# Designing a minibinder against the Holliday junction resolvase RuvC

Target, RuvC from the Parcubacteria group: MTLKNEKIIIGIDPGTKRIGFGVVAIAGKHIRFLDAGLLKPKKQGFLAPAKELAGLLKKHRPETLCIEKVYFSKNVRSAISVSEIKGALTLEAENQGLEIVEISPTEVKSALTGYGQADKTSVRKMVFKIIAPPKNLFSRDAIDALAIAIAGEMKNKSEKLLTIDKSPIFGKKTFN

Starting binder, 63 residues: MSDSERRKRRRRRRRIARALRAAKRLAKKLKDEGMGPDEISGILFRFLWIAISMLEDDEDDDD

Structure prediction before any mutation:
């Protein structure tokens, strides 16, 4: 019996009001939809969304959490609030042993569409082409979280290839 | 490991190295043209993802 080695990835679209999540399984070129939705808002602190995330991590057992980077160029108060949510969610994922991958909105757009100035509609269409999630069952934030999961894993795989490529050149071993 | 498996691993390694060199050249060209670093990074993630997926397809076909 031969089973494909699937890697499970959860993506998070952090926001002050709505936090999107998306879960995919990846084996080689094959990407499969598992789950998507919204986490509860942080109205009474970070406990509710962190607990809901912990449940999703136990349910799906992902290896990697991909989460969108925060930009401080538009609204500093919103950026600080989103950063606090990111901190709580990434701490929960790290406590459960997940690898954390951060990815910018521009990186997601160009990774999925080839164009960093792509609009959100183009990105969402690419998500549907790649994994075909159930239509009309998810908010736009959940679809954006699926995009983050897919593009984040593309980034993670690329960066690991670059790290392996560098090792023989310098002849140095890892610090163990 | 058989000689056949050893040859497949060397071929895969060479193709990965070639893809990484091409990605680095593409990144430099795009940077010289004034493209921002995040857009370049995403293009490279896509480029490498496609290249790796093609290698995995070849390995499956060689069963």
């Amino acid at each position: 019996m031969t089973l494909k080695n699937e890697k499970i990835i959860i993506g998070i679209d952090p926001g002050t009001k709505r936090i999107g999540f998306g879960v995919v399984a990846i084996a080689g070129k094959h990407i499969r939809f598992l789950d998507a939705g919204l986490l509860k808002p942080k109205k009474q602190g970070f406990l509710a969304p962190a607990k809901e995330l912990a449940g999703l991590l136990k349910k799906h057992r992902p290896e990697t959490l991909c989460i969108e980077k925060v930009y401080f160029s538009k609204n500093v108060r919103s950026a600080i609030s989103v950063s606090e949510i990111k901190g709580a969610l990434t701490l929960e994922a790290e406590n459960q042993g997940l690898e954390i991958v951060e990815i910018s909105p521009t990186e997601v757009k160009s990774a999925l569409t080839g164009y960093g100035q792509a609009d959100k509609t183009s990105v969402r269409k690419m998500v549907f082409k790649i994994i075909a999630p159930p239509k009309n069952l998810f908010s736009r934030d959940a679809i954006d979280a699926l995009a983050i999961a897919i593009a984040g894993e593309m980034k993670n795989k690329s960066e690991k290839l670059l790290t392996i490529d560098k090792s023989p050149i310098f002849g140095k071993k890892t610090f163990n | 490991m058989s000689d056949s498996e050893r040859r497949k691993r060397r071929r895969r390694r060479r193709r990965i190295a070639r893809a990484l060199r091409a990605a680095k050249r593409l990144a430099k060209k795009l940077k010289d043209e004034g493209m921002g670093p995040d857009e370049i990074s995403g293009i490279l993630f896509r480029f490498l993802w496609i290249a790796i997926s093609m290698l995995e397809d070849d390995e499956d076909d060689d069963d």

The site spanned target helix residues 106–113 and 153–165, strand residues I26 and I31, and nearby loops. The binder's second helix made most contacts, centred on F45 and W49, while its first helix reached target L161 and D165. All structures and binding outcomes here were computed, not measured.

## Step 1: K24->I/I43->P/L44->P

These replacements yielded a binder predicted to grip the target far less firmly than the starting design. No reliable bound arrangement emerged. Isoleucine could not keep binder K24's salt bridge to target D165, and consecutive prolines, lacking backbone NH groups, probably disrupted the second helix.

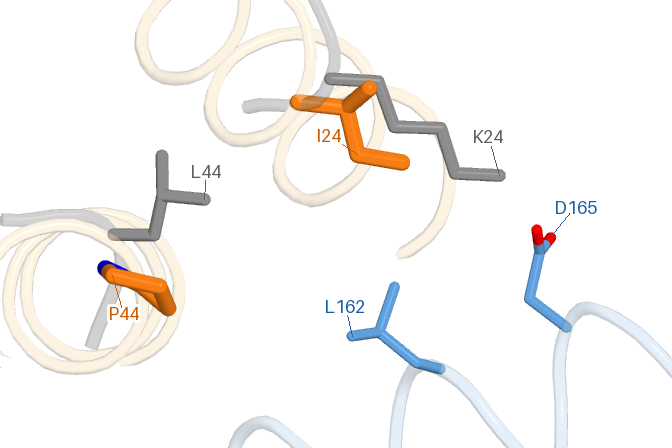
K24->I and L44->P, overlaid on the earlier pose near target L162 and D165, with old side chains gray, new ones orange and target residues blue. Each close-up shows one of several predicted models, with close polar atoms joined by dashes; the description keeps to bonds found in a majority of the models.

## Step 2: L20->I/A22->K/K28->R

The predicted effect on binding was positive. Binder I20 rested against target L161 and D165 as leucine had, and positions 22 and 28 stayed off the interface, so the contacts did not explain the gain. All three replacements were carried forward.

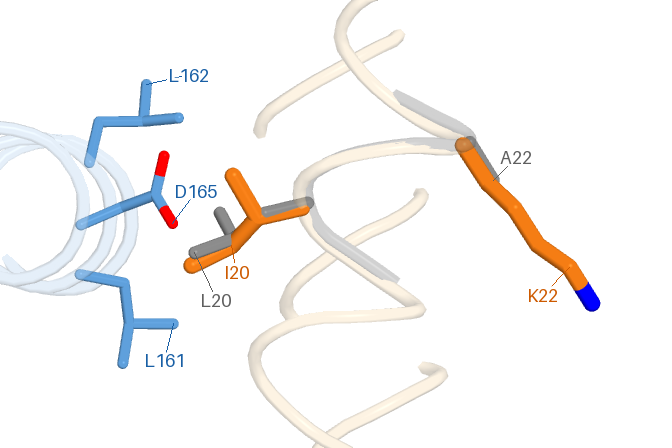
L20->I and A22->K, with target L161, L162 and D165.

## Step 3: I20->Q/K24->A/I43->D

Modeling suggested that the binder lost much of its affinity. Its Q20 hydrogen-bonded to the backbone of target L161 and I164, A24 lost touch, and D43 still grazed target S110 and G114. The pose shifted, costing binder E39 its hydrogen bond to target G116 and binder D57 its packing against target K29. Making two hydrophobic positions polar may have unsettled the helices.

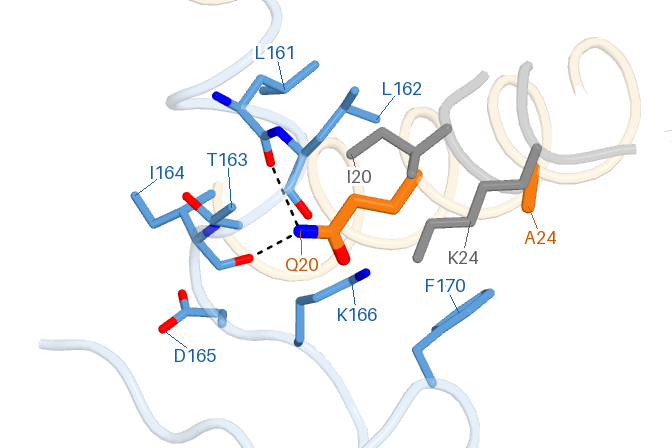
I20->Q and K24->A, with target L161, I164 and D165.

## Step 4: E39->D/R46->G/D58->K

This variant's predicted binding was weaker than that of the best design so far. Binder D39 kept the hydrogen bonds to target S110 and G116, and position 58 remained uninvolved. The likelier cost lay at binder position 46, where glycine gave up arginine's hydrogen bonds to the backbone of target A111 and L112. Glycine also tends to destabilize helices.

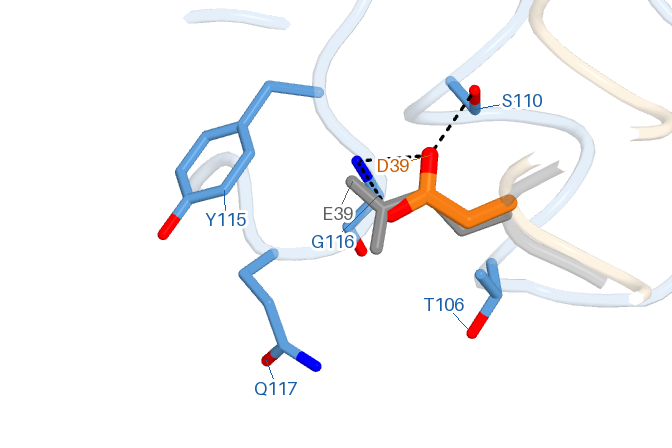
E39->D, with target S110 and G116.

## Step 5: R46->G/W49->F/D57->E

In the model, these replacements seemed unfavorable to binding. Binder position 46 again lost its hydrogen bonds, the smaller F49 no longer reached target I31 or E153, and E57 lacked the salt bridge to target K29. New packing against target G114 and G28 apparently did not compensate.

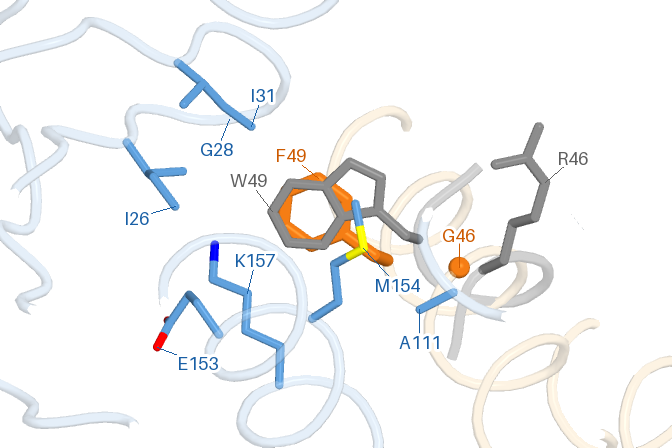
W49->F and R46->G, with target I26, I31, A111 and M154.

## Step 6: E39->M/F45->N/E56->R

The resulting binder was predicted to hold the target far less firmly. It could not be placed with confidence, leaving only the old contacts as clues. Binder F45 had lain against target E107, M154, K155 and S158, a surface that small, polar asparagine would cover poorly. Arginine at 56 also reversed a charge that had paired with target K157.

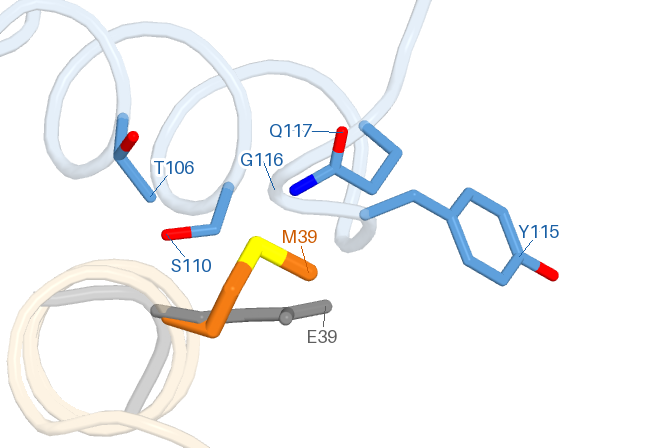
E39->M, overlaid on the earlier pose near target S110 and G116.

## Step 7: I43->V/L48->Q/D60->E

The computed effect on binding was strongly negative. The binder's placement became uncertain. Its L48 had leaned on target S158, whereas I43 had only brushed the target and D60 had stayed clear. Trading leucine for polar glutamine was the largest chemical change and a plausible cause.

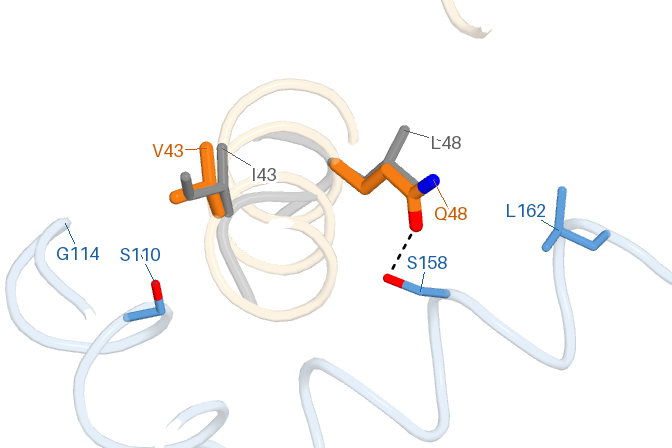
L48->Q and I43->V, with target S110, G114, S158 and L162.

## Step 8: R13->K/F45->Y/L48->I

Modeling suggested that the binder retained its affinity. Its Y45 preserved the ring's packing and added hydrogen bonds to target E107 and E159, while I48 met target S158 and L162. Position 13 stayed off the interface. Keeping aromatic and aliphatic character appeared sufficient, but the extra contacts brought no net gain, and the replacements were not kept.

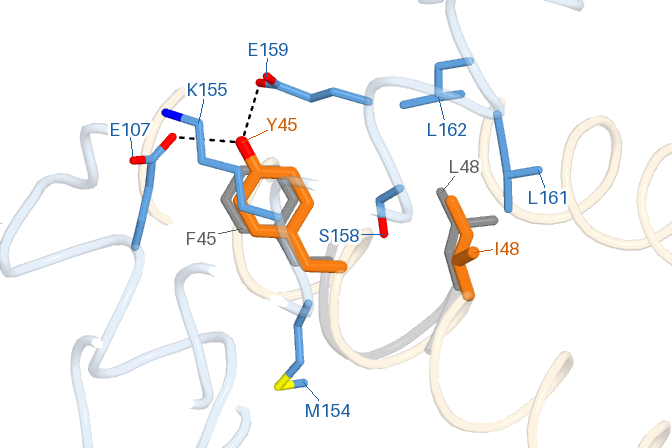
F45->Y and L48->I, with target E107, M154, S158, E159 and L162.

## Step 9: E39->D/D57->E/D60->E

Predicted binding was on par with that of the best design so far, which stayed in place. Binder D39 hydrogen-bonded to target S110 and G116, E57 kept the salt bridge to target K29, and E60 made no lasting contact. Tolerance of these acid swaps pointed to R46->G as the main liability in steps 4 and 5.

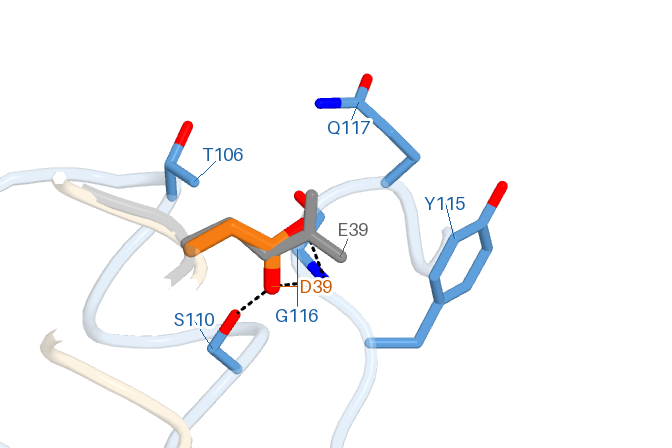
E39->D, with target T106, S110 and G116.

## Step 10: S41->K/G42->Y/R46->H

These replacements seemed highly unfavorable to predicted binding. No dependable complex was obtained. Binder S41 had sat against target E107, and G42 had just grazed target E107, S110 and A111, so bulky side chains may have crowded this close approach. Histidine was also probably too short to reproduce binder R46's hydrogen bonds.

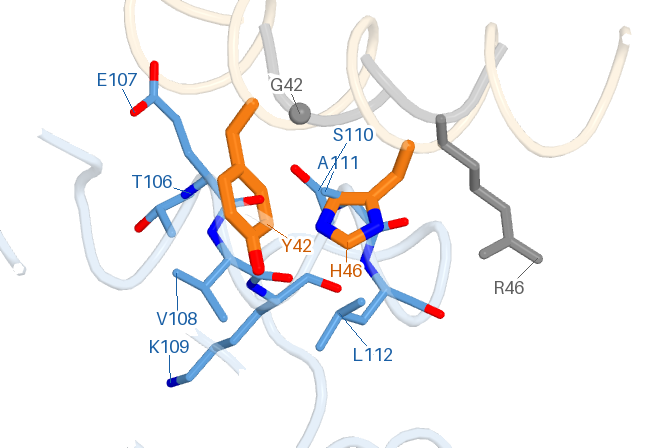
R46->H and G42->Y, overlaid on the earlier pose near target E107, S110, A111 and L112.

## Step 11: K24->Q/L44->D/L48->E

This set yielded a binder expected to grip far less firmly. Its position on the target was unresolved. Binder K24 had only skimmed target L162 and D165, while L44 and L48 had both faced target S158. Burying two acids in place of those leucines would be costly and may also have disturbed the binder's fold.

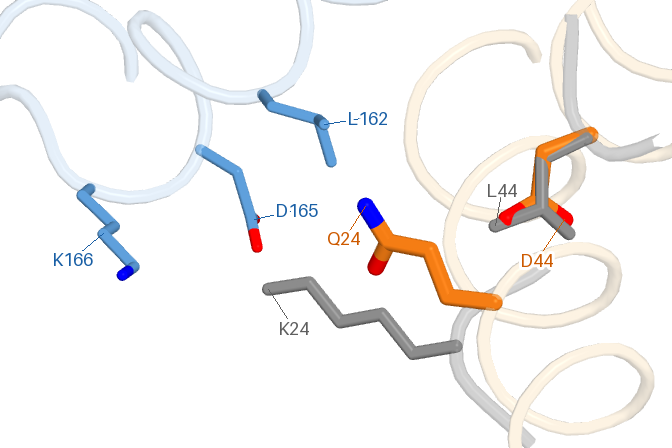
K24->Q and L44->D, with target L162, D165 and K166.

## Step 12: E39->K/F45->Y/W49->F

The predicted effect on binding was neutral. Despite its reversed charge, binder K39 kept the hydrogen bonds to target S110 and G116, suggesting that an acid was unnecessary there. Binder Y45 hydrogen-bonded to target E107, and F49 still covered target I26, M154 and K157. Both central positions remained aromatic, which may explain the tolerance. Nothing was carried forward.

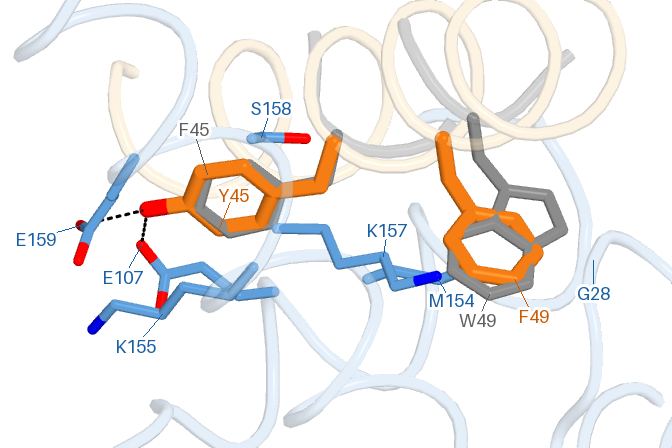
F45->Y and W49->F, with target E107, M154, K157 and S158.

## Step 13: E39->F/F45->L/L48->K

Modeling suggested a large loss of affinity. The variant found no convincing placement. Leucine removed the broad ring that binder position 45 had laid against target M154 and its neighbors, and lysine put a charge where binder L48 had met target S158. Either could have contributed, as could the bulky phenylalanine at binder position 39.

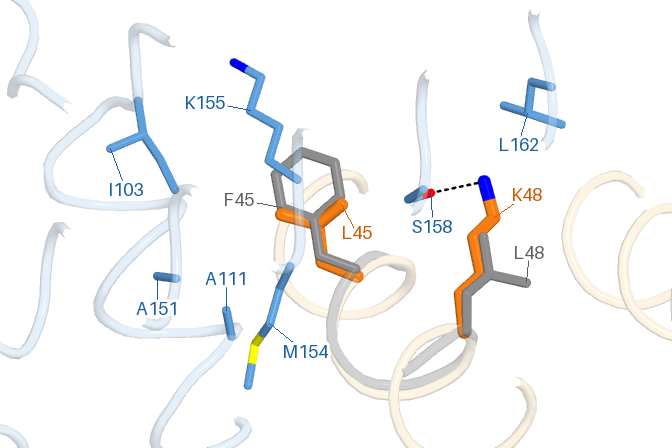
F45->L and L48->K, with target A111, M154, S158 and L162.

## Step 14: K24->R/S53->Y/D60->G

This variant's computed binding roughly matched that of the best design so far, and it was not adopted. Binder R24 formed a salt bridge with target D165 and a hydrogen bond to the backbone of target L162. Binder Y53 lay against target G28 and K157 instead of K29, but binder E56 lost its salt bridge to K157, so gains and losses may have cancelled. Position 60 remained uninvolved.

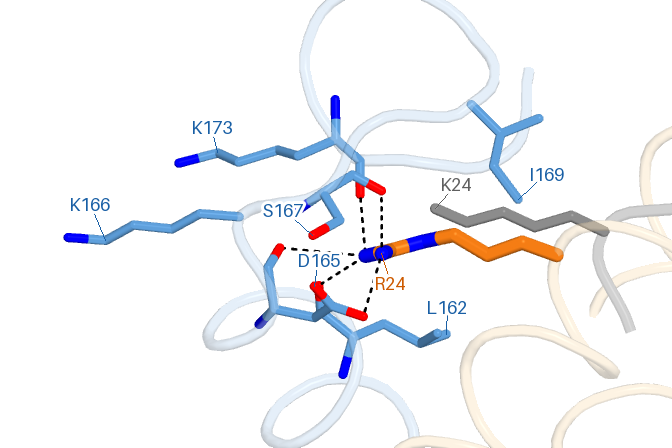
K24->R, with target L162 and D165.

## Step 15: R9->T/L44->H/D57->N

These replacements appeared strongly unfavorable to modeled binding. Binder N57 exchanged the salt bridge to target K29 for a hydrogen bond, H44 settled against target L162, and position 9 stayed clear. Such modest changes hardly explained so large a drop, although binder L44 may have mattered more than its light contact implied.

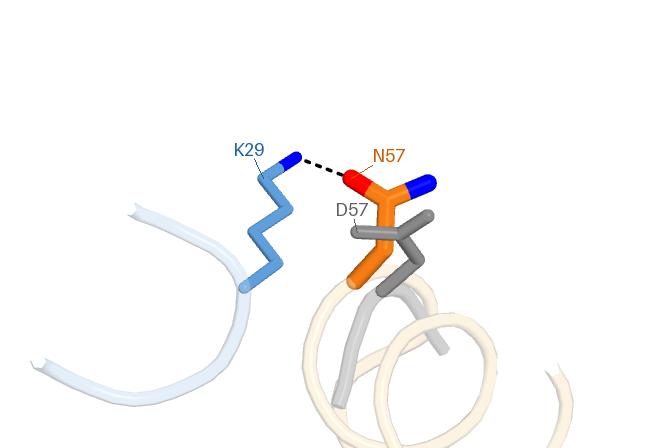
D57->N, with target K29.

## Step 16: R13->K/P37->E/L55->I

The resulting binder was predicted to grip the target more firmly than the best design so far. None of these positions held a persistent target contact before or after, so any explanation was indirect. Replacing proline near the start of the second helix might have adjusted its geometry, but no variant isolated that change. All three replacements were kept.

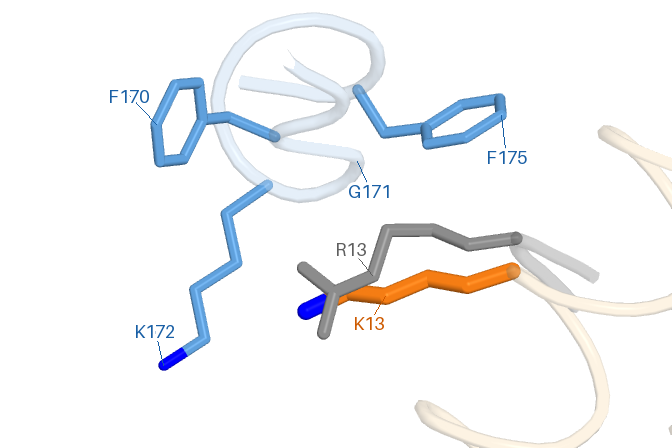
R13->K, with target F170, G171, K172 and F175.

## Step 17: R9->P/R12->L/D38->V

The predicted effect on binding was negative. Binder V38 still touched target T106 and E107 and removed a like-charge clash with E107, but it lost aspartate's hydrogen bonds to target Y71 and S104. Those bonds may have outweighed the repulsion. Positions 9 and 12 were off the interface, though proline could also have disturbed the first helix.

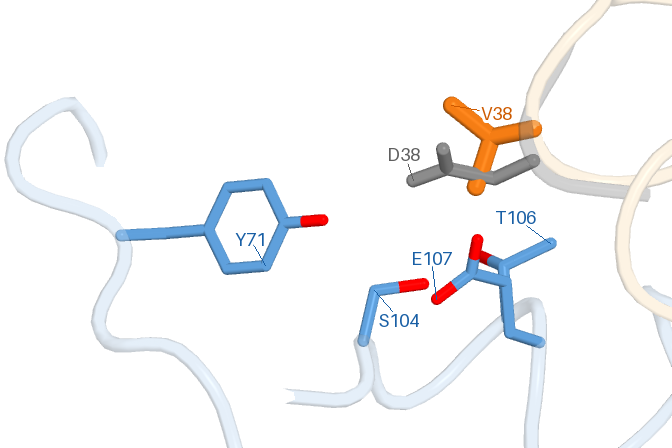
D38->V, with target Y71, S104, T106 and E107.

## The final design and what the target wants

The best design came from step 16 and carried R13->K/L20->I/A22->K/K28->R/P37->E/L55->I. It was predicted to bind better than the start, with a confidently modeled interface.

Final sequence: MSDSERRKRRRRKRRIARAIRKAKRLARKLKDEGMGEDEISGILFRFLWIAISMIEDDEDDDD

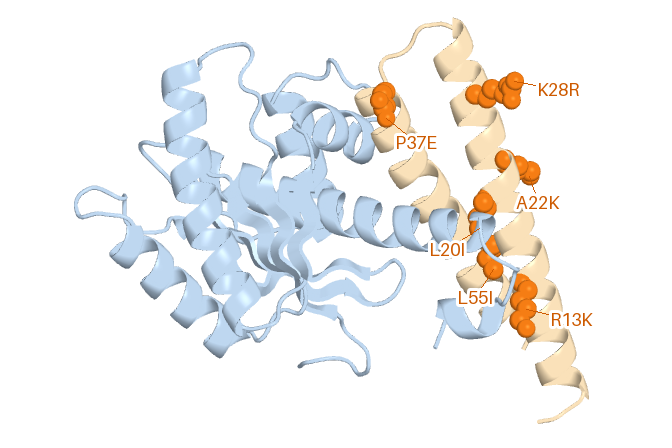
The final complex, with the target pale blue, the binder pale orange and side chains differing from the start as orange spheres.

Because replacements came in groups, preferences at single positions remained inferences. The predictions favored aromatic binder residues at 45 (F or Y) and 49 (W or F), flanking target M154, with aliphatic side chains at 48 and 20 facing target S158 and L161. Around this core, they favored binder R46 for the backbone of target A111 and L112, D38 for target Y71 and S104, and an acid at 57 for target K29. Binder position 24 accepted K or R opposite target D165, and position 39 accepted E, D or K.

The predictions argued for keeping binder I43 and L44, and against polar or charged residues at 44 and 48, bulk at 41 and 42, mid-helix prolines, and losing R46 or the ring at 45. Both predicted gains left the central contacts intact and came with changes at or beyond the edge of the interface.